Editing a nanobody against an ArsR family regulator, round by round

The target is a DNA-binding transcriptional regulator of the ArsR family from Rhodobacterales, and the binder is a nanobody.

Target sequence: MTTRIDTAPEDTETDAVFAALAHTSRRRMLDHVRDTPGITVGALAAKFDTSRITVLNHLSVLTDAGLILSEKDGRTRKLFLNAAPMHAIQRRWIDAYGAYWAEQTLTLKDLAEAAFYSSNKDQTS
Starting binder sequence: QVQLQESGGGLVQAGGSLRLSCAASGRTFRFFDMGWFRQAPGKEREFVATIYSVGGDTYYTDSVKGRFTISRDNAKNTVYLQMNSLKPDDTAVYYCAARFETDSWRLGESDFEYWGQGTQVTVSS

A model of the two together, with the target as the first chain:
């Protein structure tokens, strides 16, 4: 039990990403940052019809999950989307699922083609 | 809303030292420039020191340079004011203040959005 860990650090980071994405406003914030790389925190907050503090709390969640990066510019910061956590999710589940599904589709196609050719050869021969 | 609470004030002999603390609520502290102001009886509230959120630069009013040090701990949501070589003229109510990060160089009372209730510092001769 001493060296076995049920919750690896990668799982904790992945949990944070999914938790951060589970909010409409936070997803809209990510969209704005994607559409305007280098948007300032103030400009991002101005896009929402809620208090600035509410937007800053959401931004804290996104930053802590690693989904937004910042770069200093004078006494403010510019925001950029960090695609790495989403790429990891895509590679682990979506790409692997796509490869699995493509393999199943090719198997069904092969079986259908074998049956078709066997049937046609009997008729022409 | 950001809530600010000062502590550490009290009575001290001239030449002595005090350390003020200001705890901020919530998880947005890292987005705020933090400052200390003071108000002596019968006088207007005056700027003492600030520490910027981006870059951590500090600025002090001339009368406290070399004697006071402002610092912040973003993990603890706390800003500090270390006051050394205290003089009777330093007697005042000290207020913690916060403003959303900005490129503005202005450090007046009206440039800060959130305020603590103040802590009394009394320096006896």
């Amino acid at each position: 039990m001493t060296t076995r860990i049920d919750t690896a650090p990668e799982d904790t980071e992945t949990d944070a990403v999914f938790a951060a994405l589970a909010h409409t406003s936070r997803r809209r914030m990510l969209d704005h940052v994607r559409d305007t790389p280098g948007i300032t925190v103030g400009a991002l907050a101005a896009k929402f019809d809620t208090s600035r503090i509410t937007v800053l709390n959401h931004l804290s969640v996104l930053t802590d999950a690693g989904l937004i990066l910042s770069e200093k510019d004078g006494r403010t910061r510019k925001l950029f989307l960090n695609a790495a956590p989403m790429h990891a999710i895509q590679r682990r589940w979506i790409d692997a699922y796509g490869a699995y599904w493509a393999e199943q589709t090719l198997t069904l196609k092969d079986l259908a083609e074998a049956a078709f050719y066997s049937s046609n050869k009997d008729q022409t021969s | 809303q950001v809530q600010l609470q000062e502590s550490g004030g009290g009575l001290v002999q001239a030449g002595g030292s005090l350390r003020l603390s200001c705890a901020a609520s919530g998880r947005t502290f890292r987005f705020f420039d933090m400052g200390w102001f003071r108000q002596a009886p019968g006088k207007e509230r005056e700027f003492v020191a600030t520490i910027y959120s981006v870059g951590g630069d500090t600025y002090y009013t001339d009368s406290v340079k070399g004697r006071f040090t402002i610092s912040r701990d973003n993990a603890k949501n706390t800003v500090y004011l270390q006051m050394n070589s205290l003089k009777p003229d330093d007697t005042a109510v000290y207020y913690c203040a916060a403003r959303f990060e900005t490129d503005s160089w202005r450090l007046g009372e009206s440039d800060f959005e959130y305020w603590g209730q103040g802590t009394q510092v009394t320096v006896s001769s």

Every structure and every verdict on binding below was computed, the verdicts from interface scores on predicted structures, and nothing was measured.

Round 1 applied R30V+F31V+F100N to the starting design, the first template. Residues are numbered sequentially along each chain. Arg30 and Phe31 sit in the binder's first loop, CDR1, and Phe100 in its third, CDR3. Arg30 formed a salt bridge with the target's Asp64, hydrogen-bonded to Ser60 and lay against it, and made a backbone hydrogen bond to Arg77. Phe31 rested on the target's Leu56 and Leu59, while Phe100 covered Val41, Gly42, Arg52 and Leu56. The predicted affinity class for R30V+F31V+F100N was compromised, and severely, so the template stayed as it was. The model could not place the variant reliably, so no new contacts can be read. A likely reason is that valine cannot replace arginine's charge and the other two edits removed aromatic bulk, though the three effects cannot be separated.

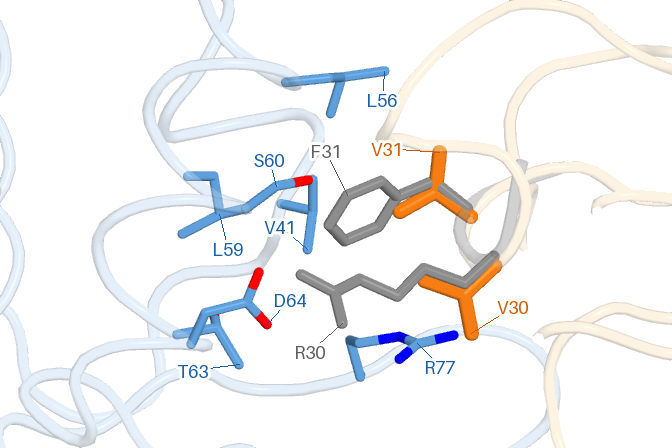
R30V and F31V modelled onto the template's pose, with the old side chains in gray, the new ones in orange and target residues Val41, Leu56, Leu59, Ser60, Thr63, Asp64 and Arg77 in blue. Here and below, any dashes link polar atoms that lie close in one sampled model; the text goes by what most predictions agree on, which may be fewer bonds.

Round 2 tried R27Q+F31Y, both in CDR1. Arg27 had a salt bridge with the target's Asp64, a backbone hydrogen bond to Ser60 and contact with that serine's surface; Phe31 lay on Leu56 and Leu59. According to the prediction, R27Q+F31Y made the binder about as good at holding the target as before, and it was not carried forward. Gln27 kept only the backbone hydrogen bond, while Tyr31 kept both leucines and added the target's Arg77. The binder's Arg30 still paired with Asp64, which may have cushioned the lost charge at 27.

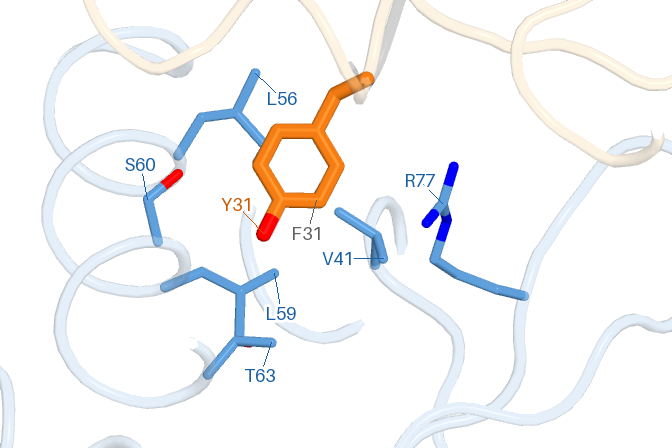
F31Y beside target residues Val41, Leu56, Leu59, Ser60, Thr63 and Arg77.

Round 3 tried T28I+W105P. Thr28, in CDR1, touched the target's Leu56 and Asn57; Trp105, in CDR3, had no steady contact with the target. From what the model says, T28I+W105P likely enhances binding, and the pair became the new template. Ile28 kept both of its neighbors and added the target's Ile53. Pro105 still touched nothing steadily. Elsewhere, the binder's Phe32 lost its hold on Ile53 and Leu56, and Glu113 lost its salt bridge with Arg52. Isoleucine's larger nonpolar surface probably suits this greasy patch better than threonine, but W105P was never tested apart from it.

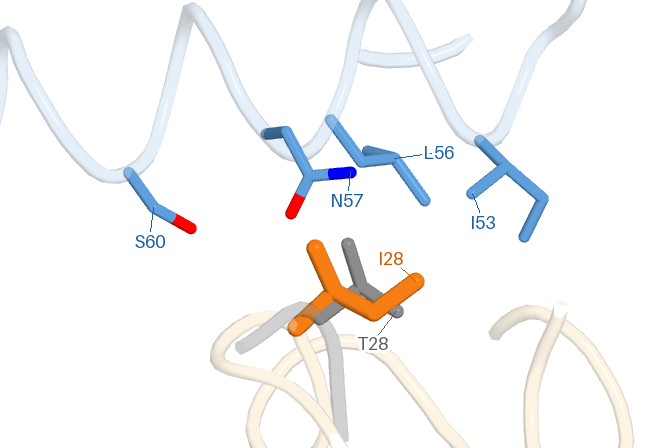
T28I beside target residues Ile53, Leu56, Asn57 and Ser60.

Round 4 tried I28F+D103A on the new template. Ile28 lay against the target's Ile53, Leu56 and Asn57, and Asp103, in CDR3, only grazed Arg75 and Thr76. The predicted affinity class for I28F+D103A was compromised, again by a wide margin, and the template was kept. No trustworthy placement came out of the model. Phenylalanine may be too bulky where isoleucine fitted, and alanine gives up a negative charge near the target's Arg75; the round cannot say which mattered.

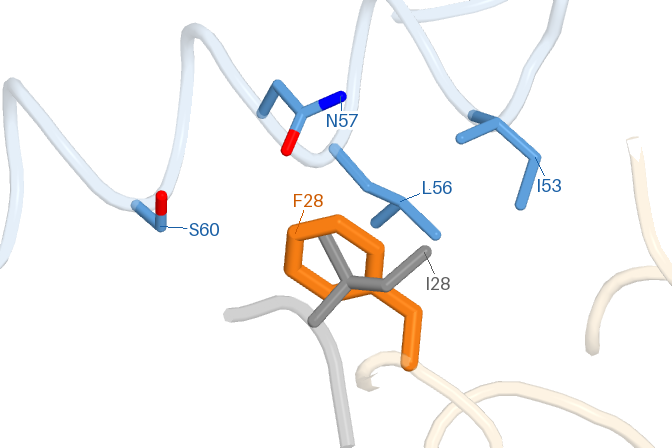
I28F beside target residues Ile53, Leu56, Asn57 and Ser60.

Round 5 tried F100L+E101T+D103Y, all in CDR3. Phe100 covered the target's Arg52 and Leu56, Glu101 formed a salt bridge with Arg77, and Asp103 lightly touched Arg75 and Thr76. According to the prediction, F100L+E101T+D103Y made the binder much worse at holding the target, so the template did not change. The binding pose was too uncertain to interpret. Two negative charges facing a basic part of the target had gone, along with an aromatic ring, and any of these losses could have contributed.

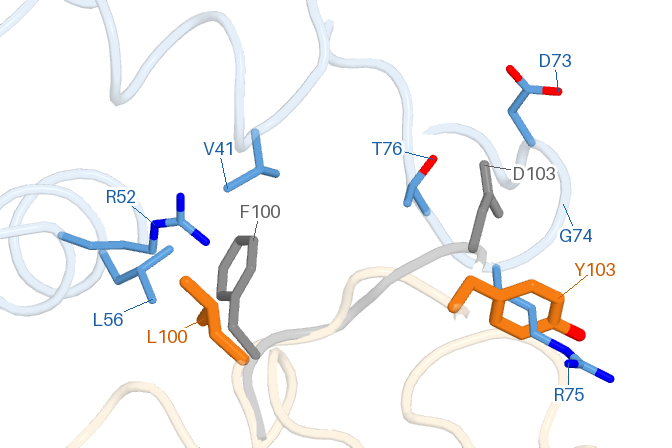
F100L and D103Y modelled onto the template's pose, near target residues Val41, Arg52, Leu56, Asp73, Gly74, Arg75 and Thr76.

Round 6 tried F32L+S53A+E101G. Phe32, in CDR1, made slight contact with the target's Leu56; Ser53, in the second loop, CDR2, made slight contact with Arg77; Glu101 held Arg77 through a salt bridge. From what the model says, F32L+S53A+E101G likely diminishes binding, and greatly, so the edits were dropped. The complex could not be modelled with confidence. Glycine has no side chain to pair with the target's Arg77, which makes E101G a natural suspect, but not a proven one.

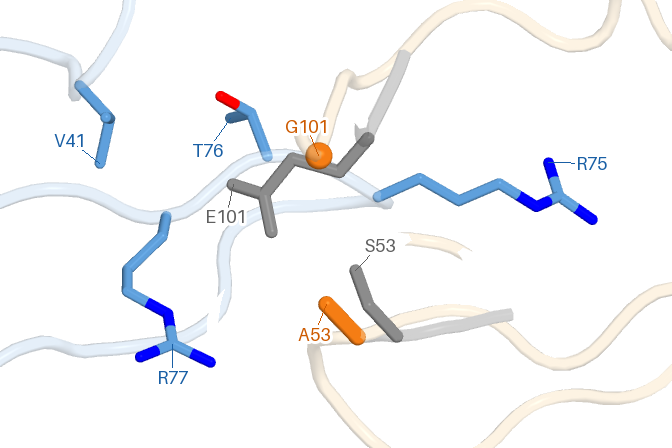
S53A and E101G beside target residues Val41, Arg75, Thr76 and Arg77.

Round 7 tried R30Y+F31Y+S53Y. Arg30 still had its salt bridge with the target's Asp64 and its hydrogen bonds to Ser60 and Arg77. Phe31 lay on Leu56, Leu59 and Arg77, and Ser53 lightly touched Arg77. The predicted affinity class for R30Y+F31Y+S53Y was heavily compromised, and the template stood. The model again settled on no reliable pose. Tyr31 had been tolerated in round 2, so suspicion leans toward the other two edits: tyrosine at 30 lacks the positive charge that paired with Asp64, and tyrosine at 53 is far larger than serine.

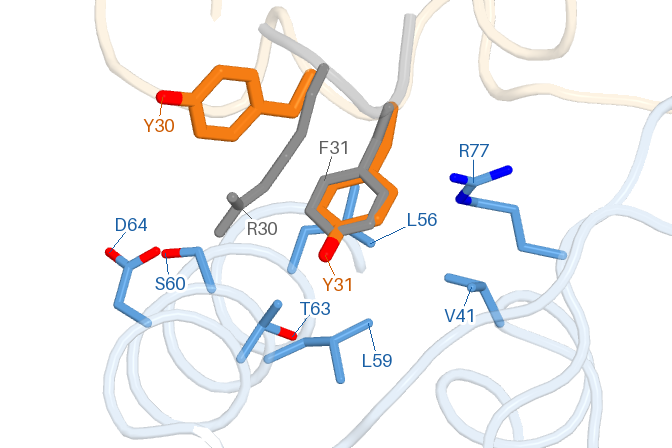
R30Y and F31Y beside target residues Val41, Leu56, Leu59, Ser60, Thr63, Asp64 and Arg77.

Round 8 tried F31M+Y52K+D57N. Phe31 covered the target's Leu56, Leu59 and Arg77. In CDR2, Tyr52 stacked against and hydrogen-bonded to Arg75, which Asp57 touched only lightly. According to the prediction, F31M+Y52K+D57N made the binder far worse at holding the target, and the template was retained. No dependable contacts could be read. Lys52 would put a positive charge near the target's positive Arg75 while D57N removed a negative one, an unfavorable shift that may have added to the loss of Phe31's ring.

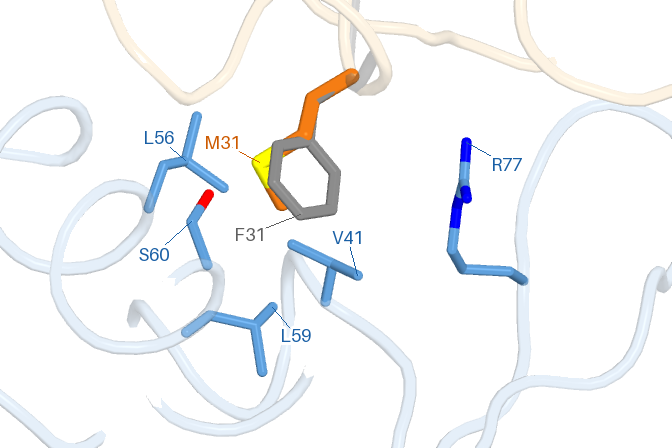
F31M modelled onto the template's pose, near target residues Val41, Leu56, Leu59, Ser60 and Arg77.

Round 9 tried V54I+E101D+T102G. Val54, in CDR2, rested on the target's Lys72, Arg75, Thr76 and Arg77. Glu101 had its salt bridge with Arg77, and its CDR3 neighbor Thr102 grazed Arg75 and Thr76. From what the model says, V54I+E101D+T102G likely diminishes binding by a large amount, so none of it was kept. The interface could not be placed with confidence. Aspartate keeps the charge but is shorter than glutamate, so it may reach Arg77 less well; glycine may also have loosened the loop.

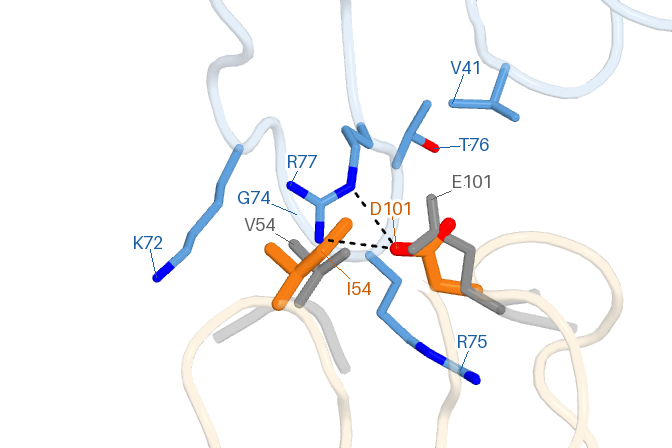
V54I and E101D beside target residues Val41, Lys72, Gly74, Arg75, Thr76 and Arg77.

Round 10 tried F100Y+S104D in CDR3. Phe100 lay against the target's Arg52 and Leu56, and Ser104 had no steady contact. The predicted affinity class for F100Y+S104D was improved, and the pair joined the template. Tyr100 kept both contacts and added the target's Ile53, while Asp104 still touched nothing steadily. Nearby, the binder's Phe32 regained Leu56, and Glu101 gained contact with Thr76 and a hydrogen bond to the backbone of Arg77. Tyrosine keeps the aromatic ring, which probably explains why the site accepted it; the share due to S104D is unknown.

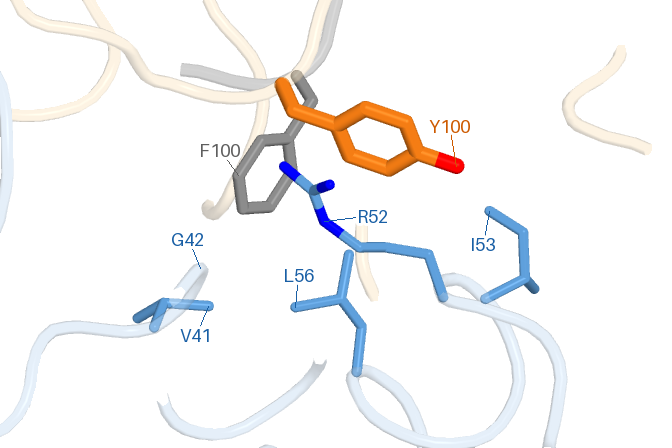
F100Y beside target residues Val41, Gly42, Arg52, Ile53 and Leu56.

Round 11 tried F31S+Y52T on this updated template. Phe31 now covered the target's Leu56, Leu59, Ser60 and Arg77, and Tyr52 lay on Arg75. According to the prediction, F31S+Y52T made the binder much worse at holding the target, and the template remained in place. The model offered no reliable pose. Serine is small and polar, a poor substitute for a ring sitting on two leucines, so F31S is a plausible cause, though Y52T came with it.

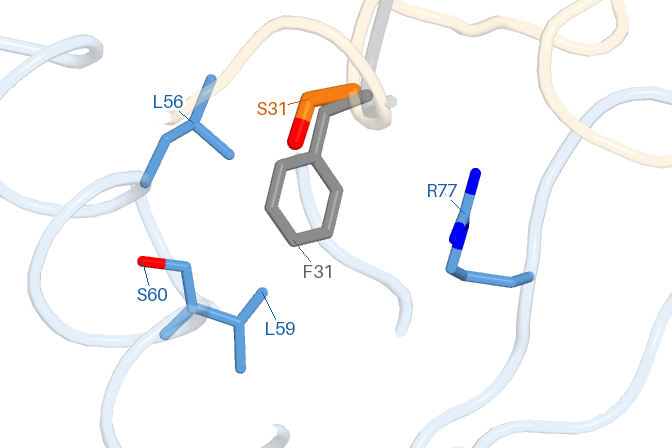
F31S modelled onto the template's pose, near target residues Leu56, Leu59, Ser60 and Arg77.

Round 12 tried S53A+T102I. Ser53 made slight contact with the target's Arg77, and Thr102 with Arg75 and Thr76. From what the model says, S53A+T102I likely diminishes binding severely, and the edits were set aside. Ala53 still grazed Arg77, and Ile102 kept only a light touch on Arg75. The binder's Tyr59 gained a hydrogen bond and surface contact with Arg75, but Phe32 lost Leu56, and Glu101 lost Thr76 and its hydrogen bond to the backbone of Arg77. These changes do not fully account for so large a drop.

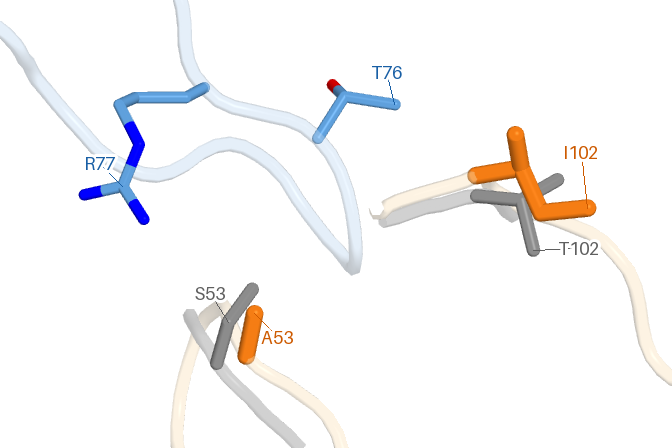
S53A and T102I beside target residues Thr76 and Arg77.

Round 13 tried F32L+G56D+Y100F. Phe32 touched the target's Leu56, Gly56 in CDR2 had no steady contact, and Tyr100 covered Arg52, Ile53 and Leu56. The predicted affinity class for F32L+G56D+Y100F was improved, and all three edits entered the template. Phe100 held the same three target residues as Tyr100, whereas Leu32 and Asp56 made no steady contact. The binder's Asp57 gained a salt bridge with Lys72, while Arg27 lost a hydrogen bond to Ser60 and Glu101 lost Thr76. The extra negative charge of Asp56 may suit this basic side of the target, but the contacts do not settle the matter.

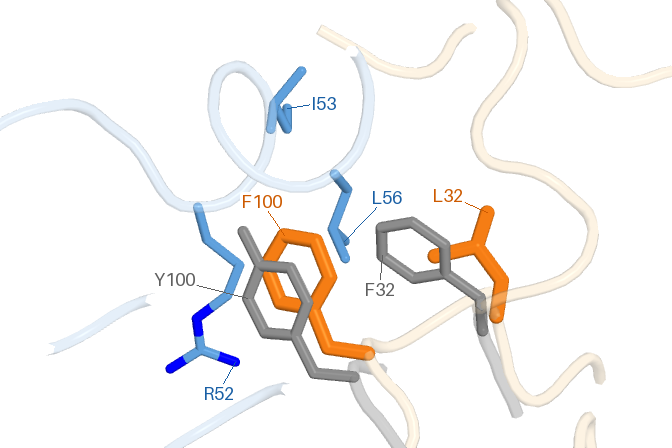
F32L and Y100F beside target residues Arg52, Ile53 and Leu56.

Round 14 tried Y52F+Y114M. Tyr52 lay on the target's Arg75, and Tyr114, in CDR3, brushed Ile53. According to the prediction, Y52F+Y114M made the binder no better or worse at holding the target, and the template was left alone. Phe52 kept its contact with Arg75, Met114 had no steady contact, and the binder's Asp57 lost its salt bridge with Lys72. Tyrosine's hydroxyl at 52 therefore seems dispensable, as the ring's contact survived without it.

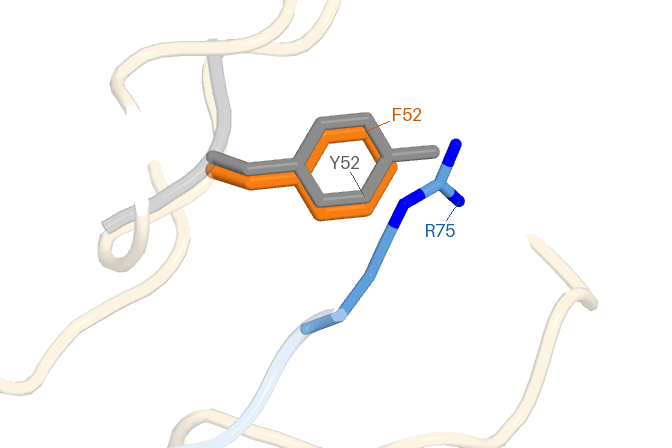
Y52F beside target residue Arg75.

Round 15 tried R30K+Y52V+D103S. Arg30 had a salt bridge with the target's Asp64 and a backbone hydrogen bond to Arg77. Tyr52 lay on Arg75, and Asp103 hydrogen-bonded to the backbone of Arg75. From what the model says, R30K+Y52V+D103S likely enhances binding, and it became the template. Lys30 kept both interactions, hydrogen-bonded to Thr63 and rested on Ser60. Val52 had no steady contact, while Ser103 lay against Arg75. The binder's Arg27 gained Val61 and Pro105 gained Arg75, against the loss of Ile28's contact with Ile53 and Asp57's salt bridge with Arg75. Lysine preserves the positive charge that Asp64 calls for, which likely helped, though the round does not isolate it.

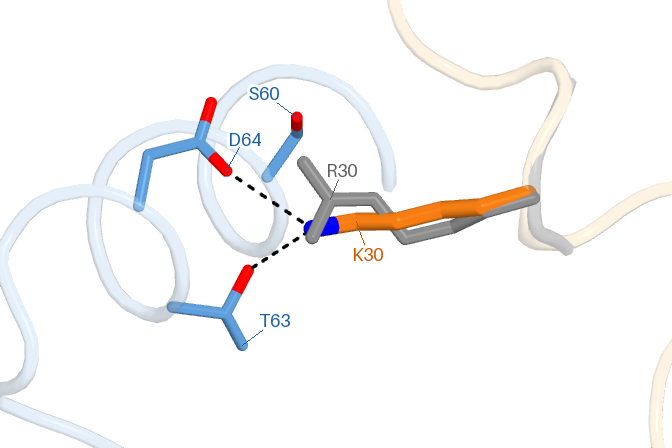
R30K beside target residues Ser60, Thr63 and Asp64.

Round 16 tried G55A+F100H. Gly55, in CDR2, lightly touched the target's Lys72, and Phe100 covered Arg52, Ile53 and Leu56. The predicted affinity class for G55A+F100H was badly compromised, and the template held. The model gave no pose worth reading. Histidine is aromatic but more polar than phenylalanine, which may suit Ile53 and Leu56 poorly; G55A could also have contributed.

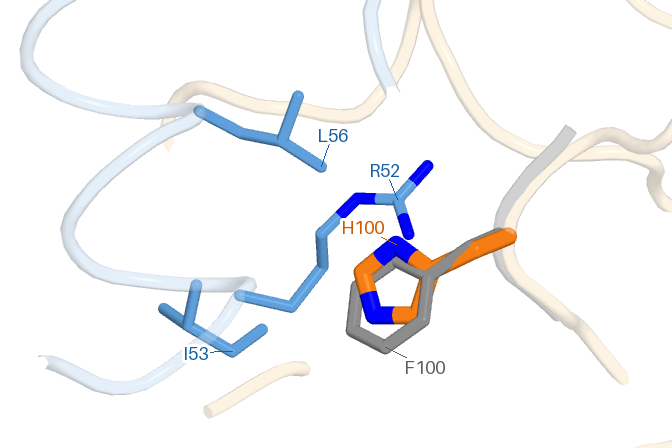
F100H modelled onto the template's pose, near target residues Arg52, Ile53 and Leu56.

The best design overall was the one from round 15, predicted to bind far better than the start. It carries T28I, R30K, F32L, Y52V, G56D, D103S, S104D and W105P, with Phe100 back at its original identity.

Final binder sequence: QVQLQESGGGLVQAGGSLRLSCAASGRIFKFLDMGWFRQAPGKEREFVATIVSVGDDTYYTDSVKGRFTISRDNAKNTVYLQMNSLKPDDTAVYYCAARFETSDPRLGESDFEYWGQGTQVTVSS

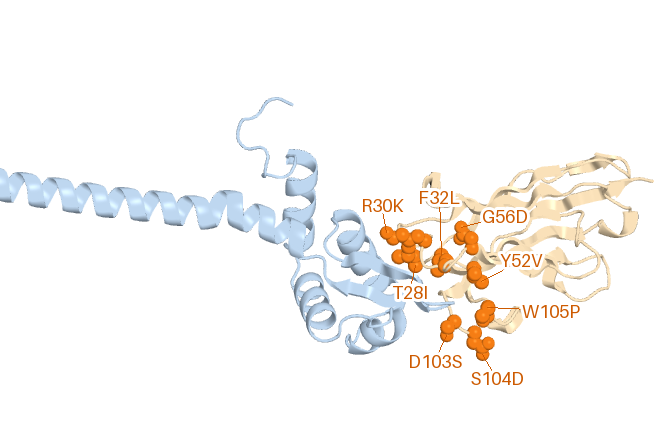
The whole final complex, with the target in pale blue, the binder in pale orange and the side chains that differ from the start as orange spheres.

For this target, the predictions favor a binder that matches a greasy helical patch and the charged residues around it. Against the target's Leu56, Leu59 and Ile53, they favor an aromatic side chain at 31 and 100, where phenylalanine and tyrosine both served, and isoleucine at 28. Valine, methionine or serine at 31, asparagine, leucine or histidine at 100, and phenylalanine at 28 appeared only in rounds that fared far worse, always with other edits. Position 30 wants a positive charge for the target's Asp64, from arginine or lysine; valine and tyrosine there went with failure. Arg27 can share that job, but glutamine was tolerated.

Toward the target's Lys72, Arg75 and Arg77, the predictions favor keeping Glu101, since threonine, glycine and even aspartate came with large losses, and keeping Val54, whose one replacement, isoleucine, did too. Position 52 is more forgiving: phenylalanine and valine were accepted, while lysine and threonine appeared in failing rounds. At 103, aspartate and serine both worked, but alanine and tyrosine did not fare well in company. Changes at Ser53, Gly55 and Thr102 are best approached with caution, because every round that touched them lost heavily, even though their own contacts were slight. Since no edit was tested alone, each of these preferences is a lead to check one substitution at a time.